# Refining a minibinder against an XRE family transcriptional regulator

The target was an XRE family transcriptional regulator from Bacillota, possibly a single domain of it: MISYRPFYETLYKKNITEYALIFKHGIPANTIHRMKHGEAITTKTLDVLCNILDCPVSDIIEFVKSDS

The starting design was an 80-residue minibinder: SKLSEEMIDEIVEQILELVKFMDEEDTVEIMIDFGKENGLDVEMFRKIIRAVVEEGKKDPDEEKLKSLVRELMERLEKNN

Backbone model:
């Protein structure tokens, strides 16, 4: 499955909040809601987030092989 | 530590935007970051935001919600 754990670690390391992503950088609130609940996002969203956070895609998502 | 009228306008507008897509708990947690970024008392601000989120989901009237923020801010500061 695709995990957003790296995204939240990146936010913490760079001292950036979800509030700032929504209201300062213009990420749709629904996109942030989907990520919080493990739901899909587009590769366009990955492009935007990497530009805002100045990071590679691996700092936003990772693949986790284990089935629970 | 005090809310300006501009901040009150932003808080209400942003809460009404968030509640379109998020539940009350998620909306409160995101708006707490507004308080932290502006140096507000987190516990007092949490109380204000929770009340505004609850009322905003029932009645999304901006002017009514702004009045609620002003009332709660005044009440909570008097009790401190």
């Amino acid at each position: 499955m695709i995990s957003y754990r790296p995204f939240y670690e990146t936010l913490y390391k760079k001292n950036i909040t979800e509030y700032a992503l929504i209201f300062k950088h213009g990420i749709p609130a629904n996109t942030i809601h989907r990520m919080k609940h493990g739901e899909a996002i587009t590769t366009k969203t990955l492009d935007v987030l990497c530009n805002i956070l100045d990071c590679p895609v691996s700092d936003i998502i990772e693949f986790v092989k284990s089935d629970s | 530590s005090k809310l300006s009228e501009e901040m009150i306008d932003e808080i209400v507008e942003q809460i009404l935007e968030l509640v379109k897509f998020m539940d009350e708990e998620d909306t409160v947690e995101i708006m707490i970051d507004f308080g932290k970024e502006n140096g507000l008392d987190v516990e007092m601000f949490r109380k204000i935001i929770r009340a505004v989120v609850e009322e905003g989901k029932k009645d999304p009237d901006e002017e009514k919600l702004k009045s609620l923020v002003r009332e709660l801010m005044e009440r909570l500061e008097k009790n401190n």

The site was a mostly helical patch running from target Thr17 to His37. The binder met it with helix 1, helix 2 and the loop between them, and several of its side chains gathered around target Tyr19.

All structures and outcomes here reflect a model's predictions, not experiments. Each round was compared with the parent, the best design up to that point.

## Round 1

Binder glutamate 17 was changed to asparagine and methionine 22 to isoleucine. Glu17 had grazed target Phe23, while Met22, in the loop, lay against target Ala29, Ile32 and His33.

The pair was predicted to be strongly deleterious, and no reliable binding pose emerged. Branched isoleucine may have lacked methionine's flexible reach, though Asn17 could also have been responsible.

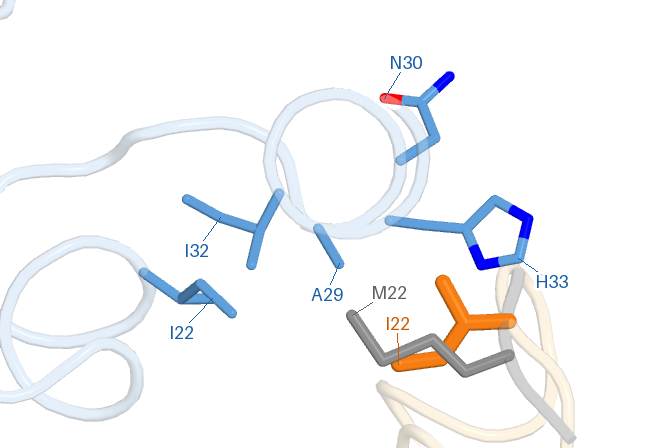
Binder methionine 22 (old side chain, gray) to isoleucine (new, orange), with target Ile22, Ala29, Asn30, Ile32 and His33 in blue. Dashes in these pictures mark polar contacts in a single prediction; only those that persist from model to model count as bonds in the text.

## Round 2

This round changed binder glutamine 14 to arginine, phenylalanine 21 to tyrosine and aspartate 26 to lysine. In helix 1, Gln14 had hydrogen-bonded to target Tyr19 and contacted Phe23, and Phe21 had met target Asn30. Asp26, in helix 2, had hydrogen-bonded to target His37.

Together they were predicted to be strongly deleterious. The binder could not be placed with confidence, but Lys26 plausibly mattered, since lysine cannot accept hydrogen bonds as aspartate does.

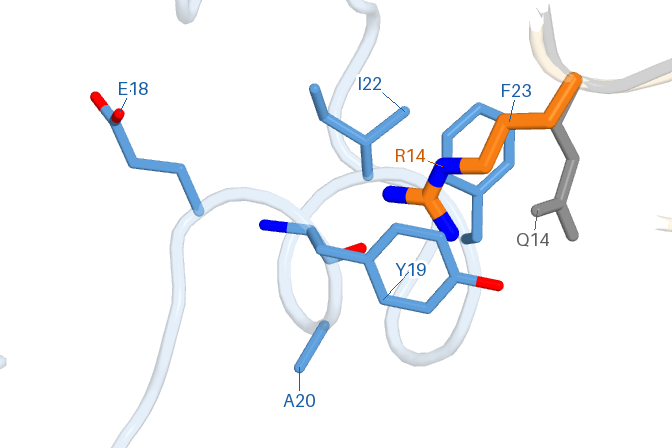
Binder glutamine 14 to arginine, overlaid on the parent's pose, near target Tyr19, Ile22 and Phe23.

## Round 3

In binder helix 2, isoleucine 30 went to threonine and glutamate 37 to lysine. Both old residues had rested on target Tyr19, and Ile30 also on target Ile22.

The prediction was strongly deleterious, with the pose uncertain. Either adding a hydroxyl to a hydrophobic contact or reversing a charge could have been costly.

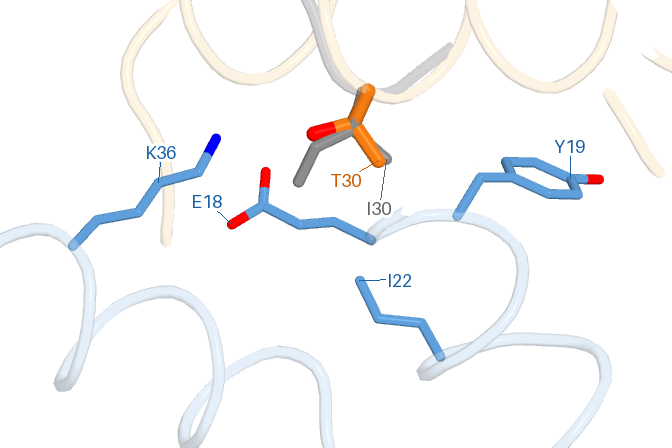
Binder isoleucine 30 to threonine, near target Glu18, Tyr19, Ile22 and Lys36.

## Round 4

The binder replacements were isoleucine 11 to valine, glutamine 14 to histidine and aspartate 33 to glycine. Ile11 had no consistent target contact, Gln14 engaged target Tyr19 and Phe23, and Asp33, in helix 2, lay against target Thr17 and Tyr19.

The set was predicted to be beneficial and became the parent. His14 preserved glutamine's contacts, Val11 stayed clear of the target, and Gly33 only skimmed it. Binder Glu10 gained a hydrogen bond to target Tyr19, while Met22 lost target Ile32. Histidine's ring may have suited the aromatic patch, and glycine may have let helix 2 settle closer, but neither was tested alone.

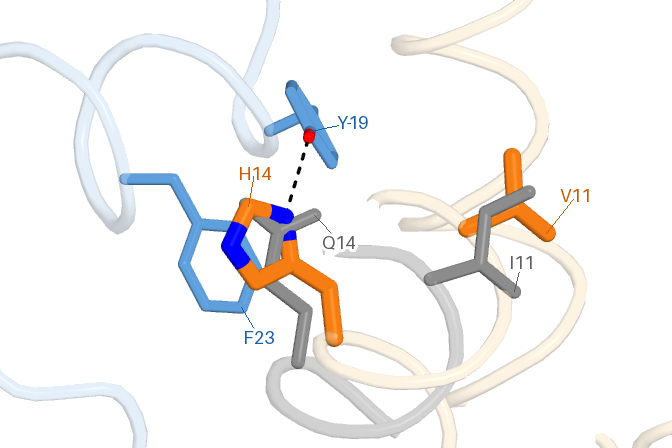
Binder glutamine 14 to histidine and isoleucine 11 to valine, with target Tyr19 and Phe23.

## Round 5

Binder isoleucine 30, which lay against target Tyr19 and Ile22, was changed to valine.

This was predicted to be neutral, so the parent kept isoleucine. Val30 held Tyr19 and traded Ile22 for target Glu18, while binder Met22 regained target Ile32. A slightly smaller branched hydrophobic residue apparently served about as well.

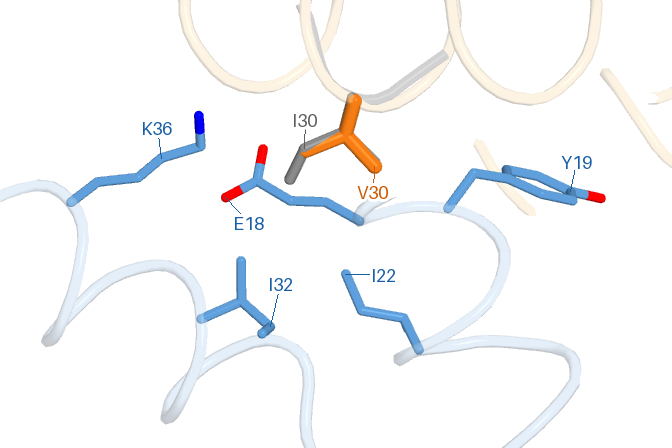
Binder isoleucine 30 to valine, among target Glu18, Tyr19, Ile22 and Ile32.

## Round 6

Binder glutamate 17 went to phenylalanine and isoleucine 30 to methionine. In the parent, Glu17 rested on target Phe23, and Ile30 on target Tyr19 and Ile22.

The combination was predicted to be strongly deleterious. Phe17 reached no new partner, and Met30 touched target Glu18 and Ile22 but left Tyr19. Because valine had kept that ring contact, its loss was a reasonable suspect.

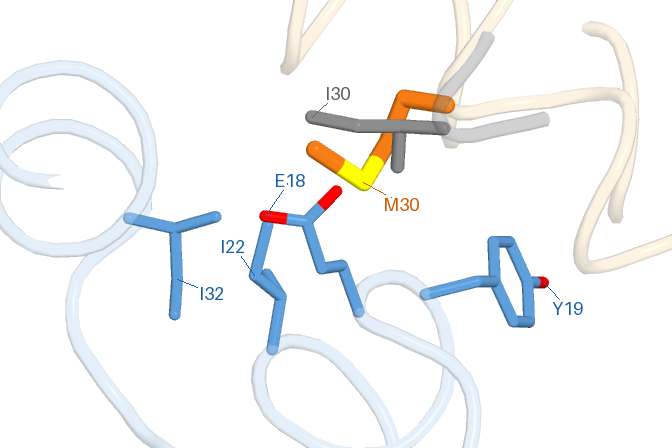
Binder isoleucine 30 to methionine, beside target Glu18, Tyr19, Ile22 and Ile32.

## Round 7

Binder methionine 22 was changed to leucine, aspartate 26 to glutamine and glutamate 37 to arginine. Met22 had contacted target Ala29 and His33, and Asp26 had touched target Lys36 and hydrogen-bonded to His37. Glu37 had a hydrogen bond to target Thr17 and a salt bridge with Lys24.

A strongly deleterious effect was predicted. Leu22 lost Ala29, Gln26 lost the hydrogen bond, and Arg37 merely brushed target Tyr19 and Lys24. Removing acids that faced target lysines probably contributed.

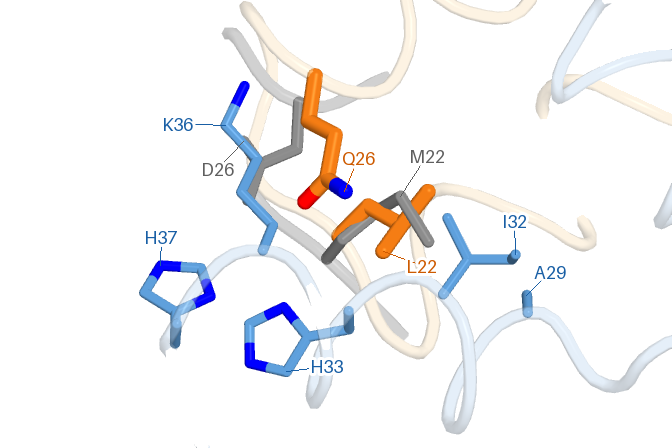
Binder aspartate 26 to glutamine and methionine 22 to leucine, near target Ala29, His33, Lys36 and His37.

## Round 8

Next came binder glutamate 10 to arginine, aspartate 26 to tyrosine and glycine 33 to alanine. Glu10 had hydrogen-bonded to target Tyr19, Asp26 had engaged target Lys36 and His37, and Gly33 had skimmed target Thr17 and Tyr19.

These were predicted to be strongly deleterious. Tyr26 bonded to target Glu18 instead of His37, and Ala33 met Thr17. Arg10 scarcely reached Tyr19, which also lost its hydrogen bond to binder His14 and its contact with Met31. Gains elsewhere apparently could not offset the disruption around this tyrosine.

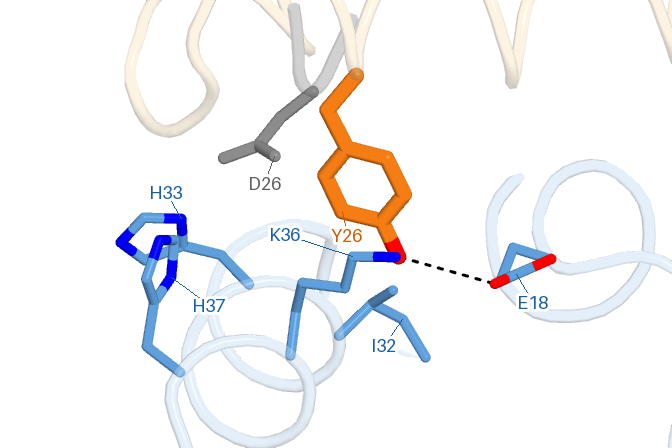
Binder aspartate 26 to tyrosine, with target Glu18, His33, Lys36 and His37.

## Round 9

Binder phenylalanine 21, by now only glancing off target Ala29 and His33, was changed to glutamine.

The replacement was predicted to be beneficial and was carried forward. Gln21 lightly touched target Ala29, Asn30 and His33, and binder Asp26 gained a hydrogen bond to His33. A flexible polar residue probably suited this edge better than a poorly buried ring, perhaps letting the neighboring contacts adjust.

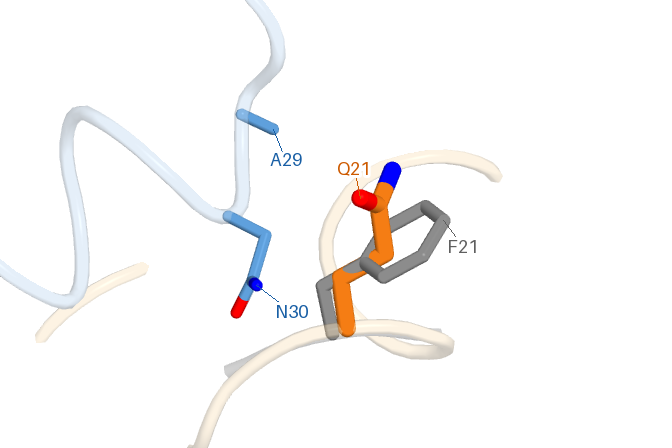
Binder phenylalanine 21 to glutamine, beside target Ala29 and Asn30.

## Round 10

Binder glycine 33 went to leucine and glutamate 37 to threonine. Gly33 had passed close to target Thr17 and Tyr19, and Glu37 had hydrogen-bonded to Thr17.

The pair was predicted to be strongly deleterious and gave no dependable pose. Leucine may have crowded the target, or threonine may have been a poor substitute for the acid.

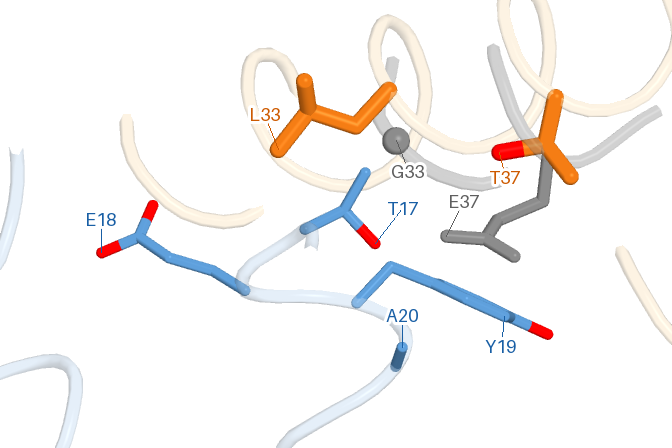
Binder glutamate 37 to threonine and glycine 33 to leucine, overlaid on the parent's pose, near target Thr17, Glu18, Tyr19 and Ala20.

## Round 11

The replacements were binder isoleucine 30 to phenylalanine and glutamate 37 to asparagine. Ile30 had sat against target Tyr19 and Ile22, with Glu37 bonded to target Thr17.

Here the prediction was strongly deleterious, and the binding mode was unresolved. A rigid ring may not have fitted isoleucine's space, and asparagine removed the charge at 37.

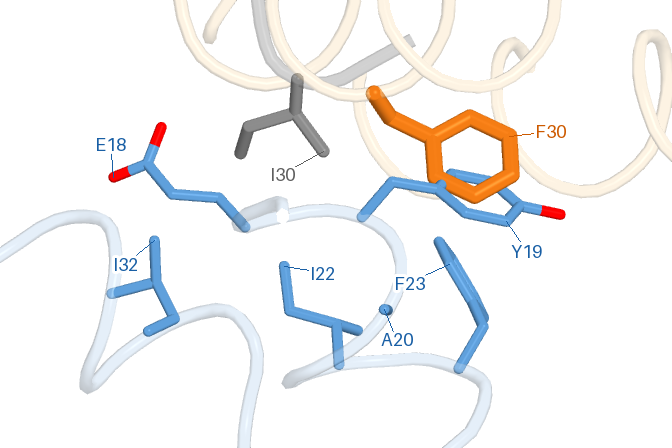
Binder isoleucine 30 to phenylalanine, overlaid on the parent's pose, among target Glu18, Tyr19, Ile22 and Phe23.

## Round 12

Binder methionine 22 was changed to arginine, aspartate 26 to alanine and isoleucine 30 to tyrosine. Met22 had touched target Ala29 and His33, Asp26 had hydrogen-bonded to target His33 and His37, and Ile30 had contacted target Tyr19 and Ile22.

This set was predicted to be strongly deleterious. With no trustworthy pose, the cause stayed open, although alanine could not have made aspartate's side-chain hydrogen bonds.

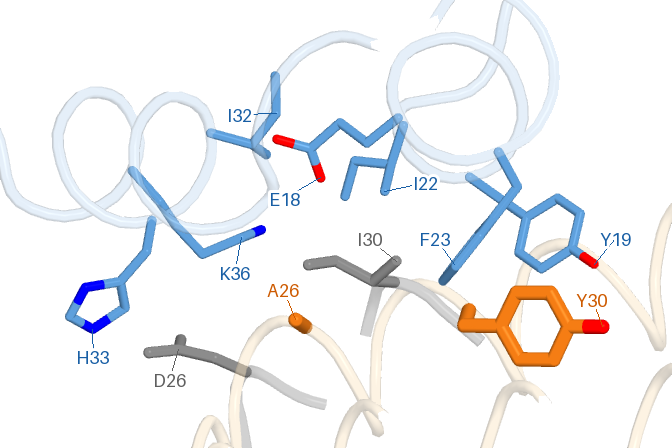
Binder isoleucine 30 to tyrosine and aspartate 26 to alanine, overlaid on the parent's pose, near target Tyr19, Ile22, His33 and Lys36.

## Round 13

Binder methionine 22 went to valine and isoleucine 30 to tyrosine. The methionine had rested on target Ala29 and His33, the isoleucine on target Tyr19 and Ile22.

The effect was predicted to be strongly deleterious. Val22 kept methionine's partners, and Tyr30 reached target Glu18, Ile22, Ile32 and Lys36 and hydrogen-bonded to the His33 backbone. Yet position 30 and binder His14 both stopped packing against Tyr19, suggesting that wider contact did not compensate for leaving that ring.

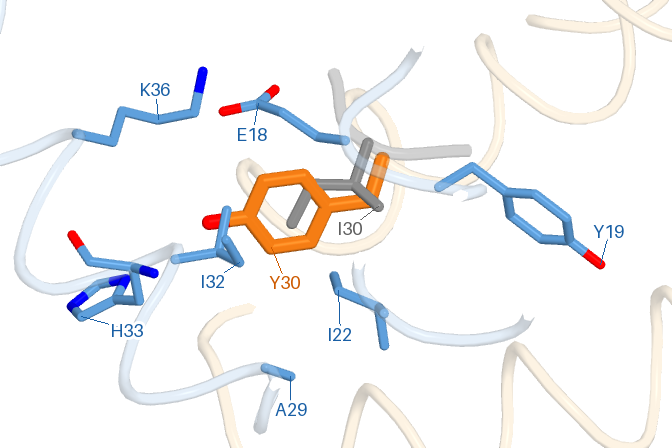
Binder isoleucine 30 to tyrosine, with target Glu18, Tyr19, Ile22, Ile32, His33 and Lys36.

## Round 14

This round changed binder histidine 14 to lysine and glycine 33 to tyrosine. His14 had hydrogen-bonded to target Tyr19 and contacted Phe23, while Gly33 had grazed target Thr17 and Tyr19.

Together they were predicted to be strongly deleterious. Lys14 still touched the aromatic rings, and Tyr33 met Thr17. However, hydrogen bonds vanished from binder positions 10 and 14 to Tyr19, and from Glu37 to Thr17. These losses probably outweighed new contacts by binder Leu18 and Gln21.

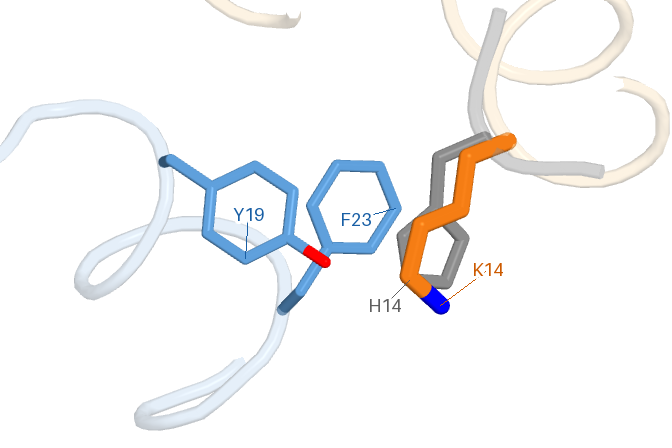
Binder histidine 14 to lysine, against target Tyr19 and Phe23.

## Round 15

In binder helix 2, glutamate 29 and glutamate 37 were each changed to aspartate. Glu29 had brushed target Lys36, and Glu37 had hydrogen-bonded to target Thr17.

The pair was predicted to be beneficial and became the parent. Asp29 remained peripheral, while Asp37 kept the hydrogen bond and also packed against Thr17. The shorter acid may have fitted more snugly there, though a contribution from Asp29 could not be excluded.

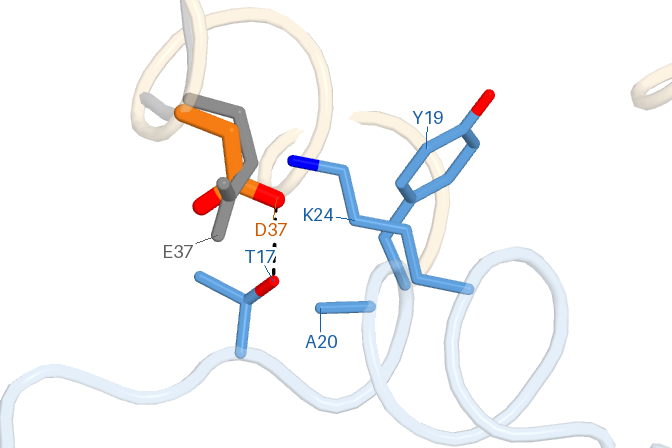
Binder glutamate 37 to aspartate, near target Thr17, Tyr19, Ala20 and Lys24.

## Round 16

Binder glutamine 21, in light contact with target Ala29, Asn30 and His33, was changed to tyrosine.

This was predicted to be deleterious. Tyr21 settled against Ala29, but binder Asp26 lost its hydrogen bond to His33. That mirrored round 9, suggesting that an aromatic ring at 21 hindered this nearby bond.

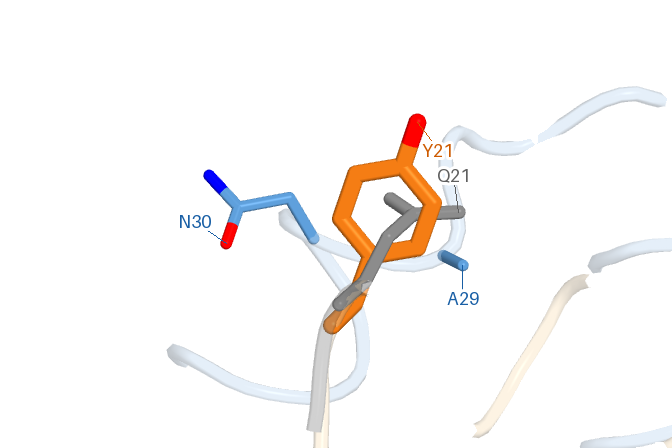
Binder glutamine 21 to tyrosine, beside target Ala29 and Asn30.

## Round 17

The binder replacements were valine 12 to alanine, aspartate 26 to tyrosine and isoleucine 48 to valine. Val12, in helix 1, and Ile48, in helix 3, had no consistent target contact. Asp26 had hydrogen-bonded to target His33 and His37 and touched Lys36.

The variant was predicted to be strongly deleterious. Tyr26 still contacted His33 and Lys36 but exchanged the histidine bonds for one to target Glu18. That was a likely cause, although the other replacements, still away from the target, may have loosened the binder's fold.

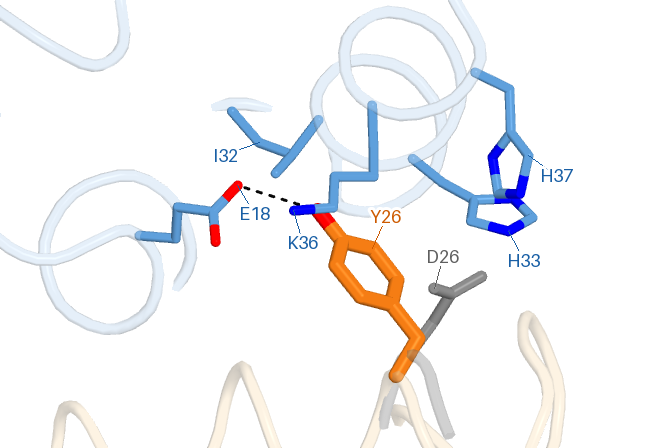
Binder aspartate 26 to tyrosine, among target Glu18, His33, Lys36 and His37.

## Round 18

Binder glutamate 17 went to leucine, methionine 31 to leucine and aspartate 37 to tryptophan. Glu17 had touched target Phe23, Met31 in helix 2 had touched target Tyr19, and Asp37 had bonded to target Thr17.

The prediction was strongly deleterious, with no credible pose. Bulky tryptophan seemed a poor match for a small acid's polar site, but its effect was not isolated.

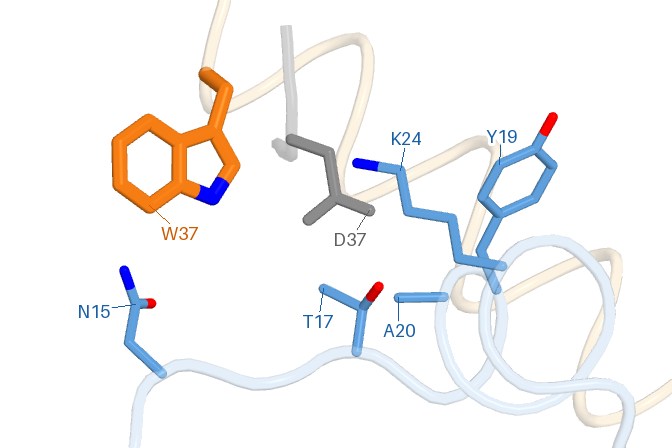
Binder aspartate 37 to tryptophan, overlaid on the parent's pose, near target Asn15, Thr17, Tyr19 and Lys24.

## What the predictions favored

The best design overall came from round 15: SKLSEEMIDEVVEHILELVKQMDEEDTVDIMIGFGKDNGLDVEMFRKIIRAVVEEGKKDPDEEKLKSLVRELMERLEKNN

It carried Val11, His14, Gln21, Asp29, Gly33 and Asp37. It was predicted to be far better than the start, with a confidently modelled interface.

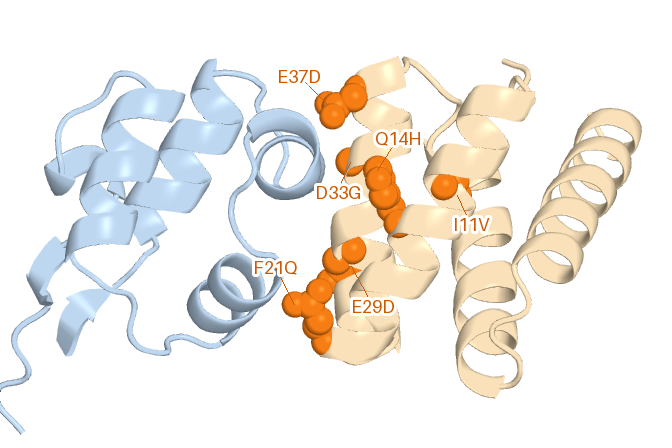
The final complex, with the target in pale blue, the binder in pale orange and side chains that differ from the start as orange spheres.

The predictions favored a binder that surrounded target Tyr19, with hydrogen bonds from Glu10 and His14 and hydrophobic packing from Ile30, Met31 and Phe34. Position 30 suited a branched hydrophobic residue, either isoleucine or valine. Binder His14, Glu17 and Leu18 covered target Phe23, and flexible Met22 lay against target Ala29 and His33.

On either side, the predictions favored short acids: binder Asp26 facing target His33, Lys36 and His37, and binder Asp37 facing target Thr17. Glutamine was preferred to an aromatic ring at binder position 21, and glycine at 33 accompanied the best designs.

The predictions argued against large side chains at binder positions 30 and 33, positive charge at 10 or 14, and removing the acids at 26 and 37, although those replacements were only tried in combinations. New contacts generally failed to help when the hydrogen bonds and packing around target Tyr19 were lost.